A proline at the end of a β-strand sits in the middle of this site, with a short loop on one side and an isoleucine and a methionine on the other. It belongs to the ribonuclease P protein component from Chromatiaceae, and the binder is a nanobody. Every structure here is a model, and every statement about binding is a prediction drawn from it rather than a measurement.

Target sequence: MRKAERDSPCKRRGADRSFPKSARLISSKAFRDVFAESITNSDPFFVVRARPNLAETARLGIAVSKKCARRSVDRSRIKRIIRESFRWVRNDLPVMDYVVIARHAAVKRTNPRLFESLRSHWTKFSEPDA

Starting nanobody: QVQLQESGGGLVQPGGSLRLSCAASGTTFRLGTAGWYRQAPGKERELVASILPGDRTGYAESVEGRFTISRDNVKNTLYLQMNSLKPEDTAMYYCRDLYSGSWGQGTQVTVSS

Numbering runs sequentially along each chain and follows no antibody scheme. Each trial makes substitutions in the best binder so far, the incumbent.

At the start, the binder's Leu47, Ser50 and Leu98 surround the target's Pro52. Binder Tyr37, Arg45 and Trp103 pack against target Leu54, and binder Arg96 hydrogen-bonds to the backbone of target Asn53 and Ala55.

## Trial 1: CDR1 and CDR3

The predicted verdict on R30E/L98Q is greatly reduced binding. Binder residue 30 makes no steady contact in either form. Gln98 keeps the leucine's packing on target Pro52 and its main-chain hydrogen bond with target Val95, and adds another bond to that backbone. These contacts do not explain the loss, though the charge reversal might be unfavorable near the target's acidic tail.

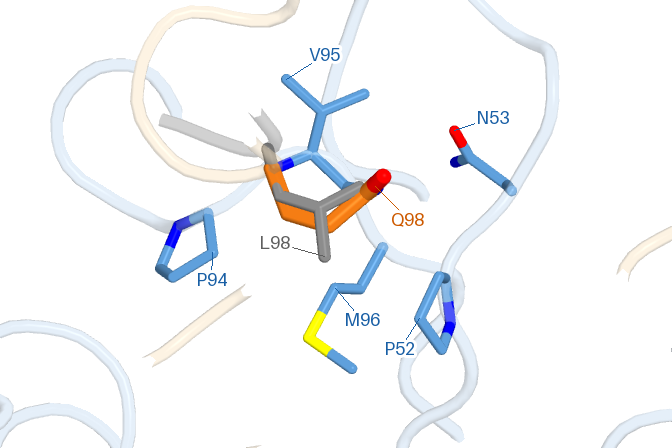
L98Q beside target Pro52 and Val95, with the old side chain gray, the new one orange and target residues blue. The close-ups each come from a single predicted structure, whose polar contacts are dashed; the text counts only contacts that most of the models share.

## Trial 2: Histidine and proline

Relative to the incumbent, R56H/L98P makes the modelled interaction far weaker, and the binder has no reliable placement. Its Arg56 had lain against target Ile39 and hydrogen-bonded to Asn41, which a shorter histidine may not reach. Proline lacks an amide hydrogen and restricts the backbone, so it could also disrupt the pairing with target Val95.

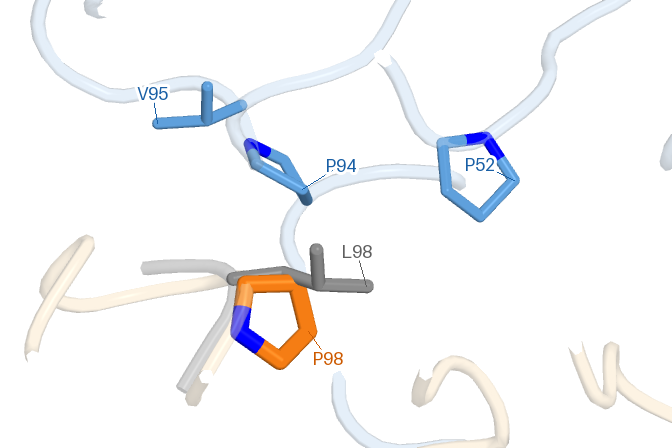
L98P with target Pro52, Pro94 and Val95.

## Trial 3: An acid and two hydrophobes

When it comes to S50D/R56L/L98F, predicted binding gets much worse, and the binding mode is uncertain. Leucine cannot reproduce binder Arg56's bond to target Asn41, while the other substitutions bring charge and bulk to positions facing target Pro52. Any of the three could contribute.

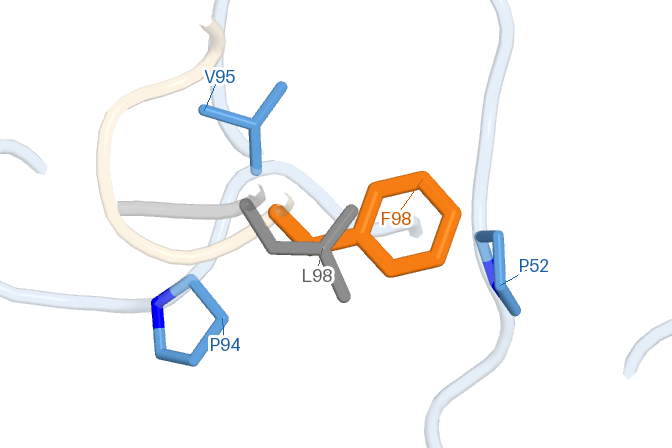
L98F with target Pro52, Pro94 and Val95.

## Trial 4: Two larger side chains

Evaluated in the model, P53R/L98F hurts binding. Binder Arg53 gives up the proline's packing on target Pro128 for a backbone bond to Lys124 and contact with Glu127 and Asp129. Phe98 retains the leucine's contacts. The exchange looks reasonable, so the cause is unclear; losing proline's rigidity in CDR2 is one possibility.

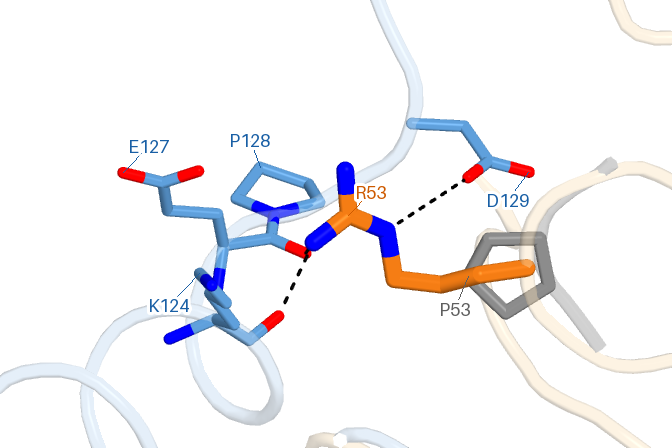
P53R near target Lys124, Glu127, Pro128 and Asp129, with the old binder laid onto the new pose.

## Trial 5: Lysine and aspartate

In the computational screen, R30K/S50D is predicted to weaken binding. Binder Lys30 only grazes target Asp129, and Asp50 rests on target Pro52 as the serine did. A carboxylate is costly to strip of water, and a proline ring offers nothing in return, which may account for the decline.

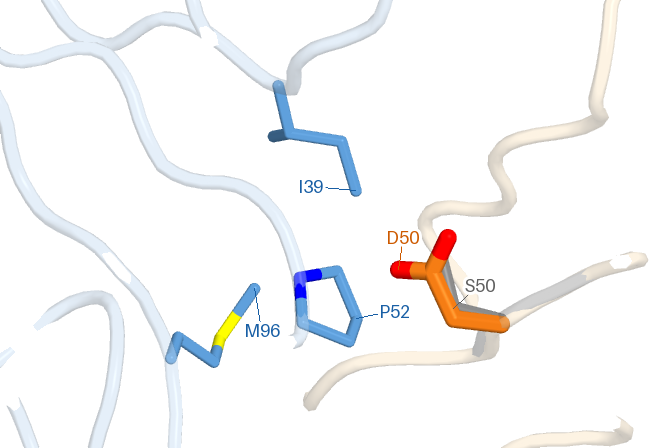
S50D with target Ile39, Pro52 and Met96.

## Trial 6: CDR2 and CDR3

The binder with P53Y/T57M/R96W should, by prediction, bind far less avidly than the incumbent, and no dependable complex emerges. Binder Thr57 had only brushed target Ile39, but Pro53 had packed on target Pro128 and Arg96 had held two backbone sites in the target loop. Tryptophan is poorly suited to that double hydrogen bonding.

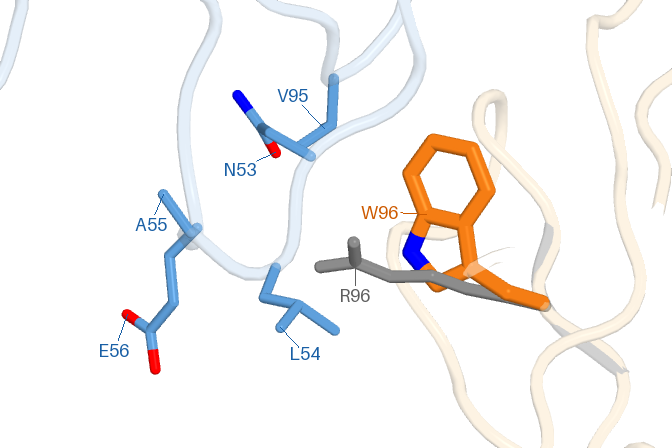
R96W near target Asn53, Leu54 and Ala55, with the variant laid onto the earlier pose.

## Trial 7: Two glycines and a leucine

The computed verdict on G32D/L52H/G54R is improved binding, and this variant becomes the incumbent. Neither glycine had a steady contact. Now binder Asp32 packs on target Pro128, and Arg54 bonds through its backbone to target Asp129. His52 keeps the leucine's contacts with target Ile39 and Met96, trading Phe125 for Pro52.

Unchanged binder residues join in: Arg71 forms a salt bridge with target Asp129, Tyr99 bonds to the backbone of target Ser126, and the Tyr59 backbone bonds to target Glu37. Fuller engagement of the target's tail plausibly helps, though no single substitution can be credited.

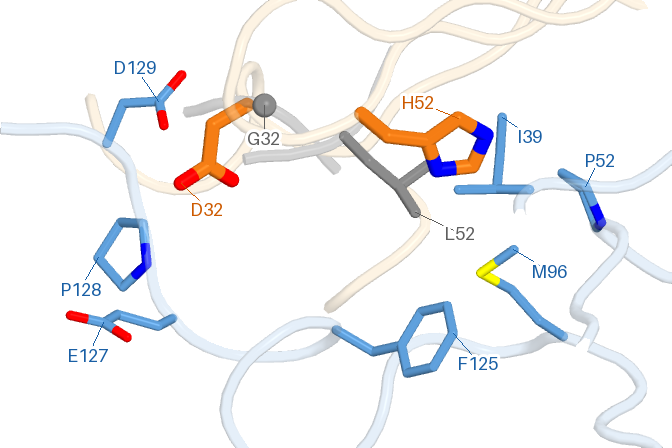
L52H and G32D with target Ile39, Pro52, Met96 and Pro128.

## Trial 8: Arginine and proline

Against the new incumbent, Y59R/R96P makes the predicted interaction far weaker, leaving the pose in doubt. Binder Tyr59 had reached target Glu37 through its backbone, which arginine could also do. Proline, however, cannot donate Arg96's hydrogen bonds to target Asn53 and Ala55, making it the likelier cause.

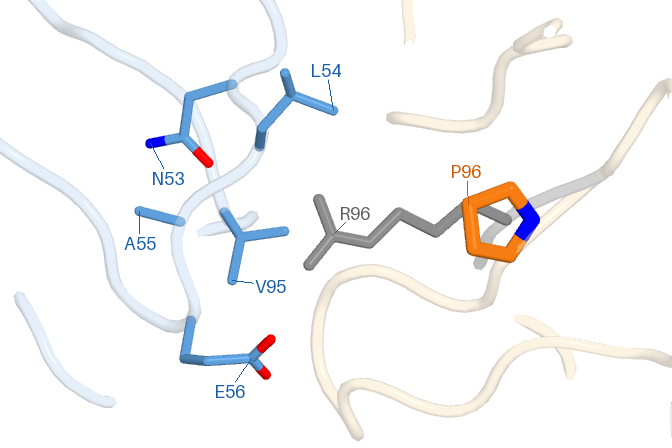
R96P near target Asn53, Leu54 and Ala55, with the variant laid onto the earlier pose.

## Trial 9: Two aromatics and a glutamine

With F29W/Y59F/L98Q, modelled binding stays about where it was, and the incumbent remains. Binder residue 29 still has no steady contact, Phe59 merely skims target Glu37, and Tyr99 loses its bond to target Ser126. Gln98 keeps the contact with target Pro52 and the main-chain pairing with Val95, exchanging packing on Val95 for an extra hydrogen bond. Glutamine's apparent tolerance here casts suspicion on R30E in trial 1, although the backgrounds differ.

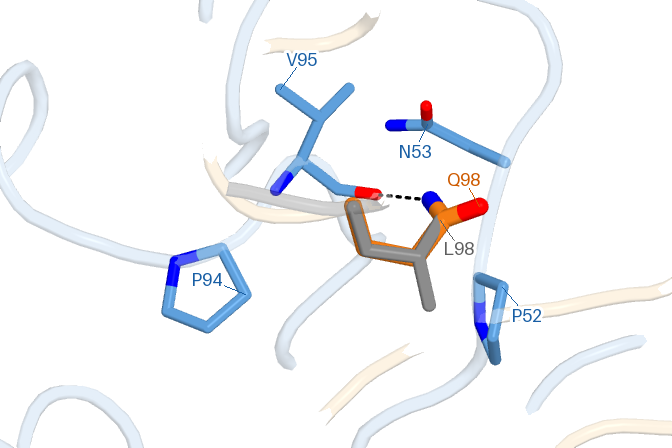
L98Q with target Pro52, Asn53, Pro94 and Val95.

## Trial 10: Two aspartates and a leucine

Evaluation of P53D/R96L/L98D predicts severe harm to binding, with no trustworthy pose. Leucine removes binder Arg96's hydrogen-bond donors. One aspartate replaces the Leu98 that packed on target Pro52 and Val95, and the other occupies a position close to target Glu127 and Asp129, where repulsion is plausible.

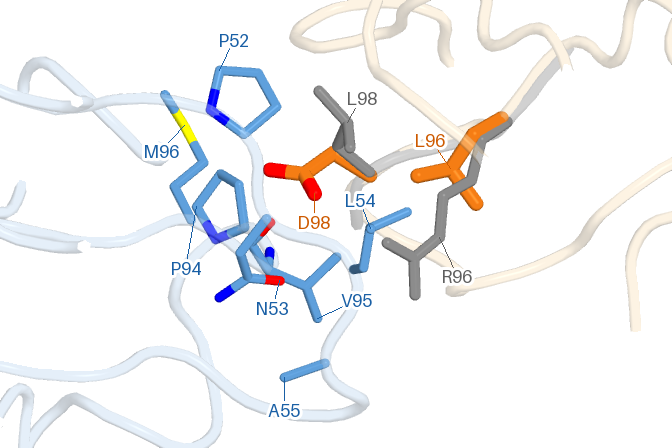
L98D and R96L near target Pro52, Asn53, Ala55 and Val95, with the variant laid onto the earlier pose.

## Trial 11: One substitution per CDR

The screen predicts that D32E/Y59R/R96V weakens binding sharply. Binder Glu32 still packs on target Pro128, but Arg59 hardly reaches target Glu37, and Val96 makes no steady contact in place of the arginine's two bonds. The binder's framework also lets go: Arg45 of target Leu54, Leu47 of target Arg51, and Arg71 of target Asp129. This suggests that Arg96 helps seat the wider interface.

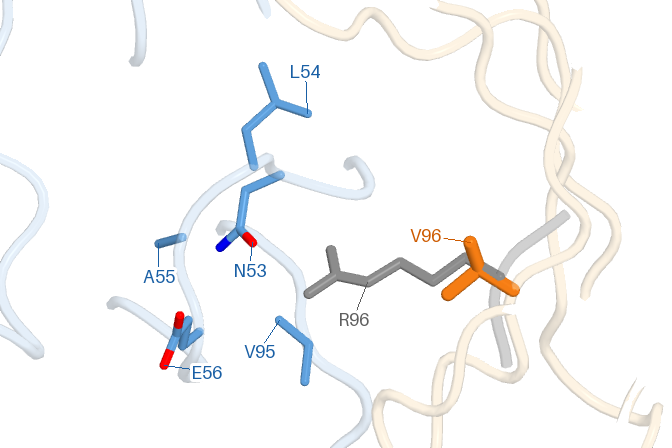
R96V with target Asn53, Leu54 and Ala55.

## Trial 12: Asparagine and lysine

The binder with G58N/Y99K is expected to bind more avidly than the incumbent, and replaces it. Binder Asn58 packs on target Glu37 and Ser38, where glycine made only glancing contact. Lys99 loses the tyrosine's packing on target Pro94 and Ser126 but keeps the bond to the Ser126 backbone. The backbone bond to target Glu37 passes from binder Tyr59 to Glu61. Added contact and a more positive charge could both suit this acidic site.

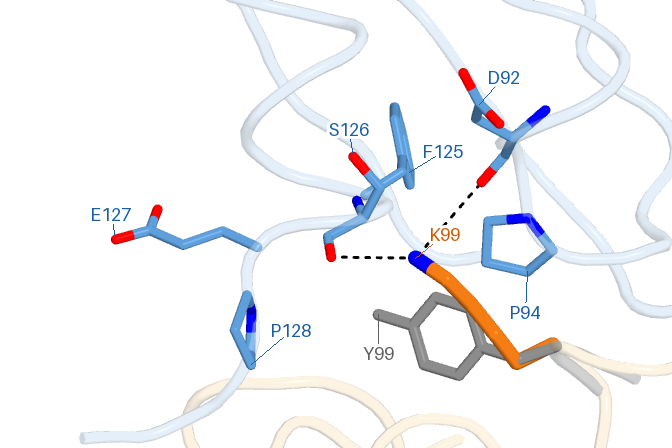
Y99K with target Asp92, Pro94, Ser126 and Glu127.

## Trial 13: Along CDR2

The modelled verdict on H52N/Y59I is reduced binding. Binder His52 had packed on target Ile39, Pro52 and Met96, whereas the smaller asparagine only brushes Ile39 and Lys124. Binder Ile59 takes over the backbone bond to target Glu37, and Arg54 shifts from target Asp129 to Lys124 and Glu127. Underfilling the nonpolar patch is a likely cost.

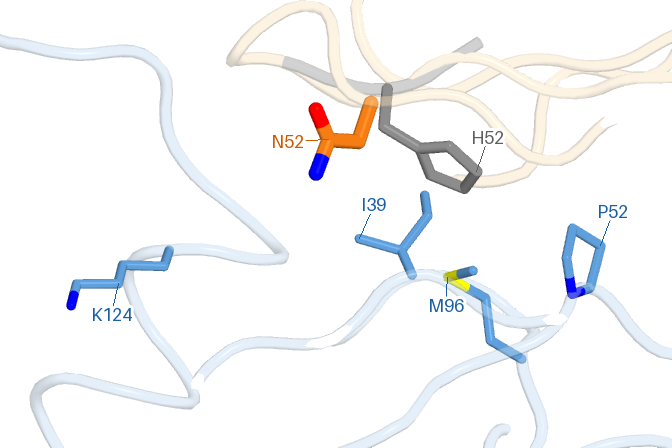
H52N with target Ile39, Pro52, Met96 and Lys124.

## Trial 14: Leucine, lysine and alanine

Compared with the incumbent, F29L/P53K/R56A makes the computed interaction weaker. Binder residue 29 stays out of steady contact, and Lys53 gains bonds to the backbone of target Lys124 and Glu127. Ala56, however, forfeits the arginine's bonds to target Thr40 and Asn41 and most of its contact with Ile39. As in trial 4, new tail contacts from binder position 53 bring no net gain.

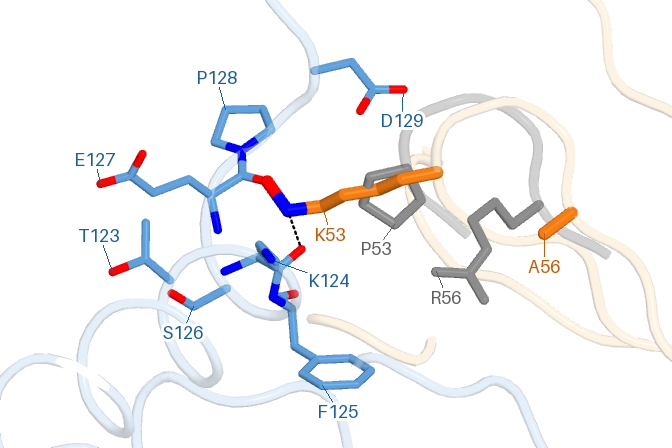
P53K and R56A, shown with target residues Thr123 to Asp129.

## Trial 15: Phenylalanine and aspartate

For H52F/N58D, predicted binding gets worse. Binder Phe52 touches the same three target residues as histidine. Asp58 bonds to the backbone of target Ser38 but puts a negative charge beside target Glu37, and binder Arg54 loses its bond to target Asp129. Repulsion is a reasonable explanation, though phenylalanine is not cleared.

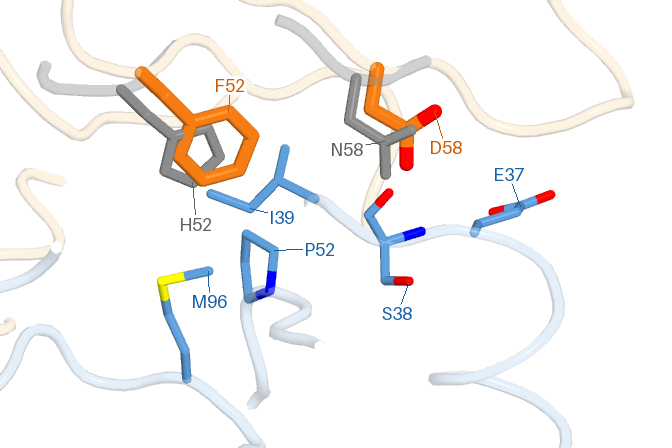
H52F and N58D with target Glu37, Ser38, Ile39, Pro52 and Met96.

## Trial 16: Isoleucine, glutamine and proline

Modelling indicates that D32I/Y59Q/L98P hurts binding badly, with no credible placement. Binder Asp32 had packed on target Pro128, while Tyr59 made only slight contact. As in trial 2, proline at binder position 98 may break the main-chain pairing with target Val95.

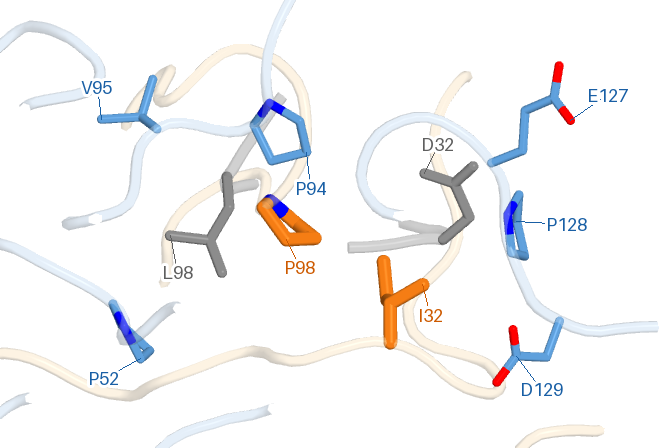
L98P and D32I with target Pro52, Val95 and Pro128.

## What the target wants

The best design is that of trial 12, carrying G32D/L52H/G54R/G58N/Y99K. It has a confidently modelled interface and is predicted to bind far better than the start.

Final nanobody: QVQLQESGGGLVQPGGSLRLSCAASGTTFRLDTAGWYRQAPGKERELVASIHPRDRTNYAESVEGRFTISRDNVKNTLYLQMNSLKPEDTAMYYCRDLKSGSWGQGTQVTVSS

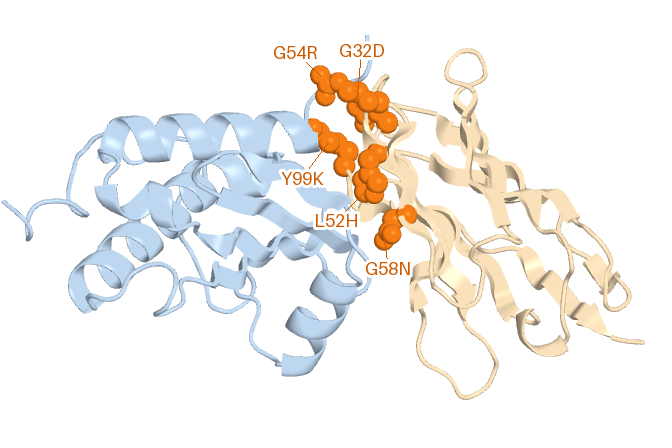
The final complex, with the target pale blue, the binder pale orange and side chains that differ from the start as orange spheres.

The predictions favor close packing around target Pro52, supported by hydrogen bonds to the target's backbone. On the binder, that means a small neutral residue at 50, a ring such as histidine at 52, and leucine or perhaps glutamine at 98. Binder Arg96 holds the loop at target Asn53 and Ala55, while Tyr37, Arg45 and Trp103 cover target Leu54. Binder Arg56 suits the strand from target Ile39 to Asn41, and neutral Asn58 suits the neighborhood of target Glu37.

Toward the target's tail, the models favor binder Arg54 and Arg71, which form salt bridges with Glu127 and Asp129 in the final complex. Binder Asp32 rests on target Pro128, and Lys99 bonds to target Ser126.

The predictions argue against replacing binder Arg96, Arg56 or Pro53, against proline at 98, and against acids at 30, 50, 58 or 98. Since every trial combines substitutions, these preferences remain inferences from patterns.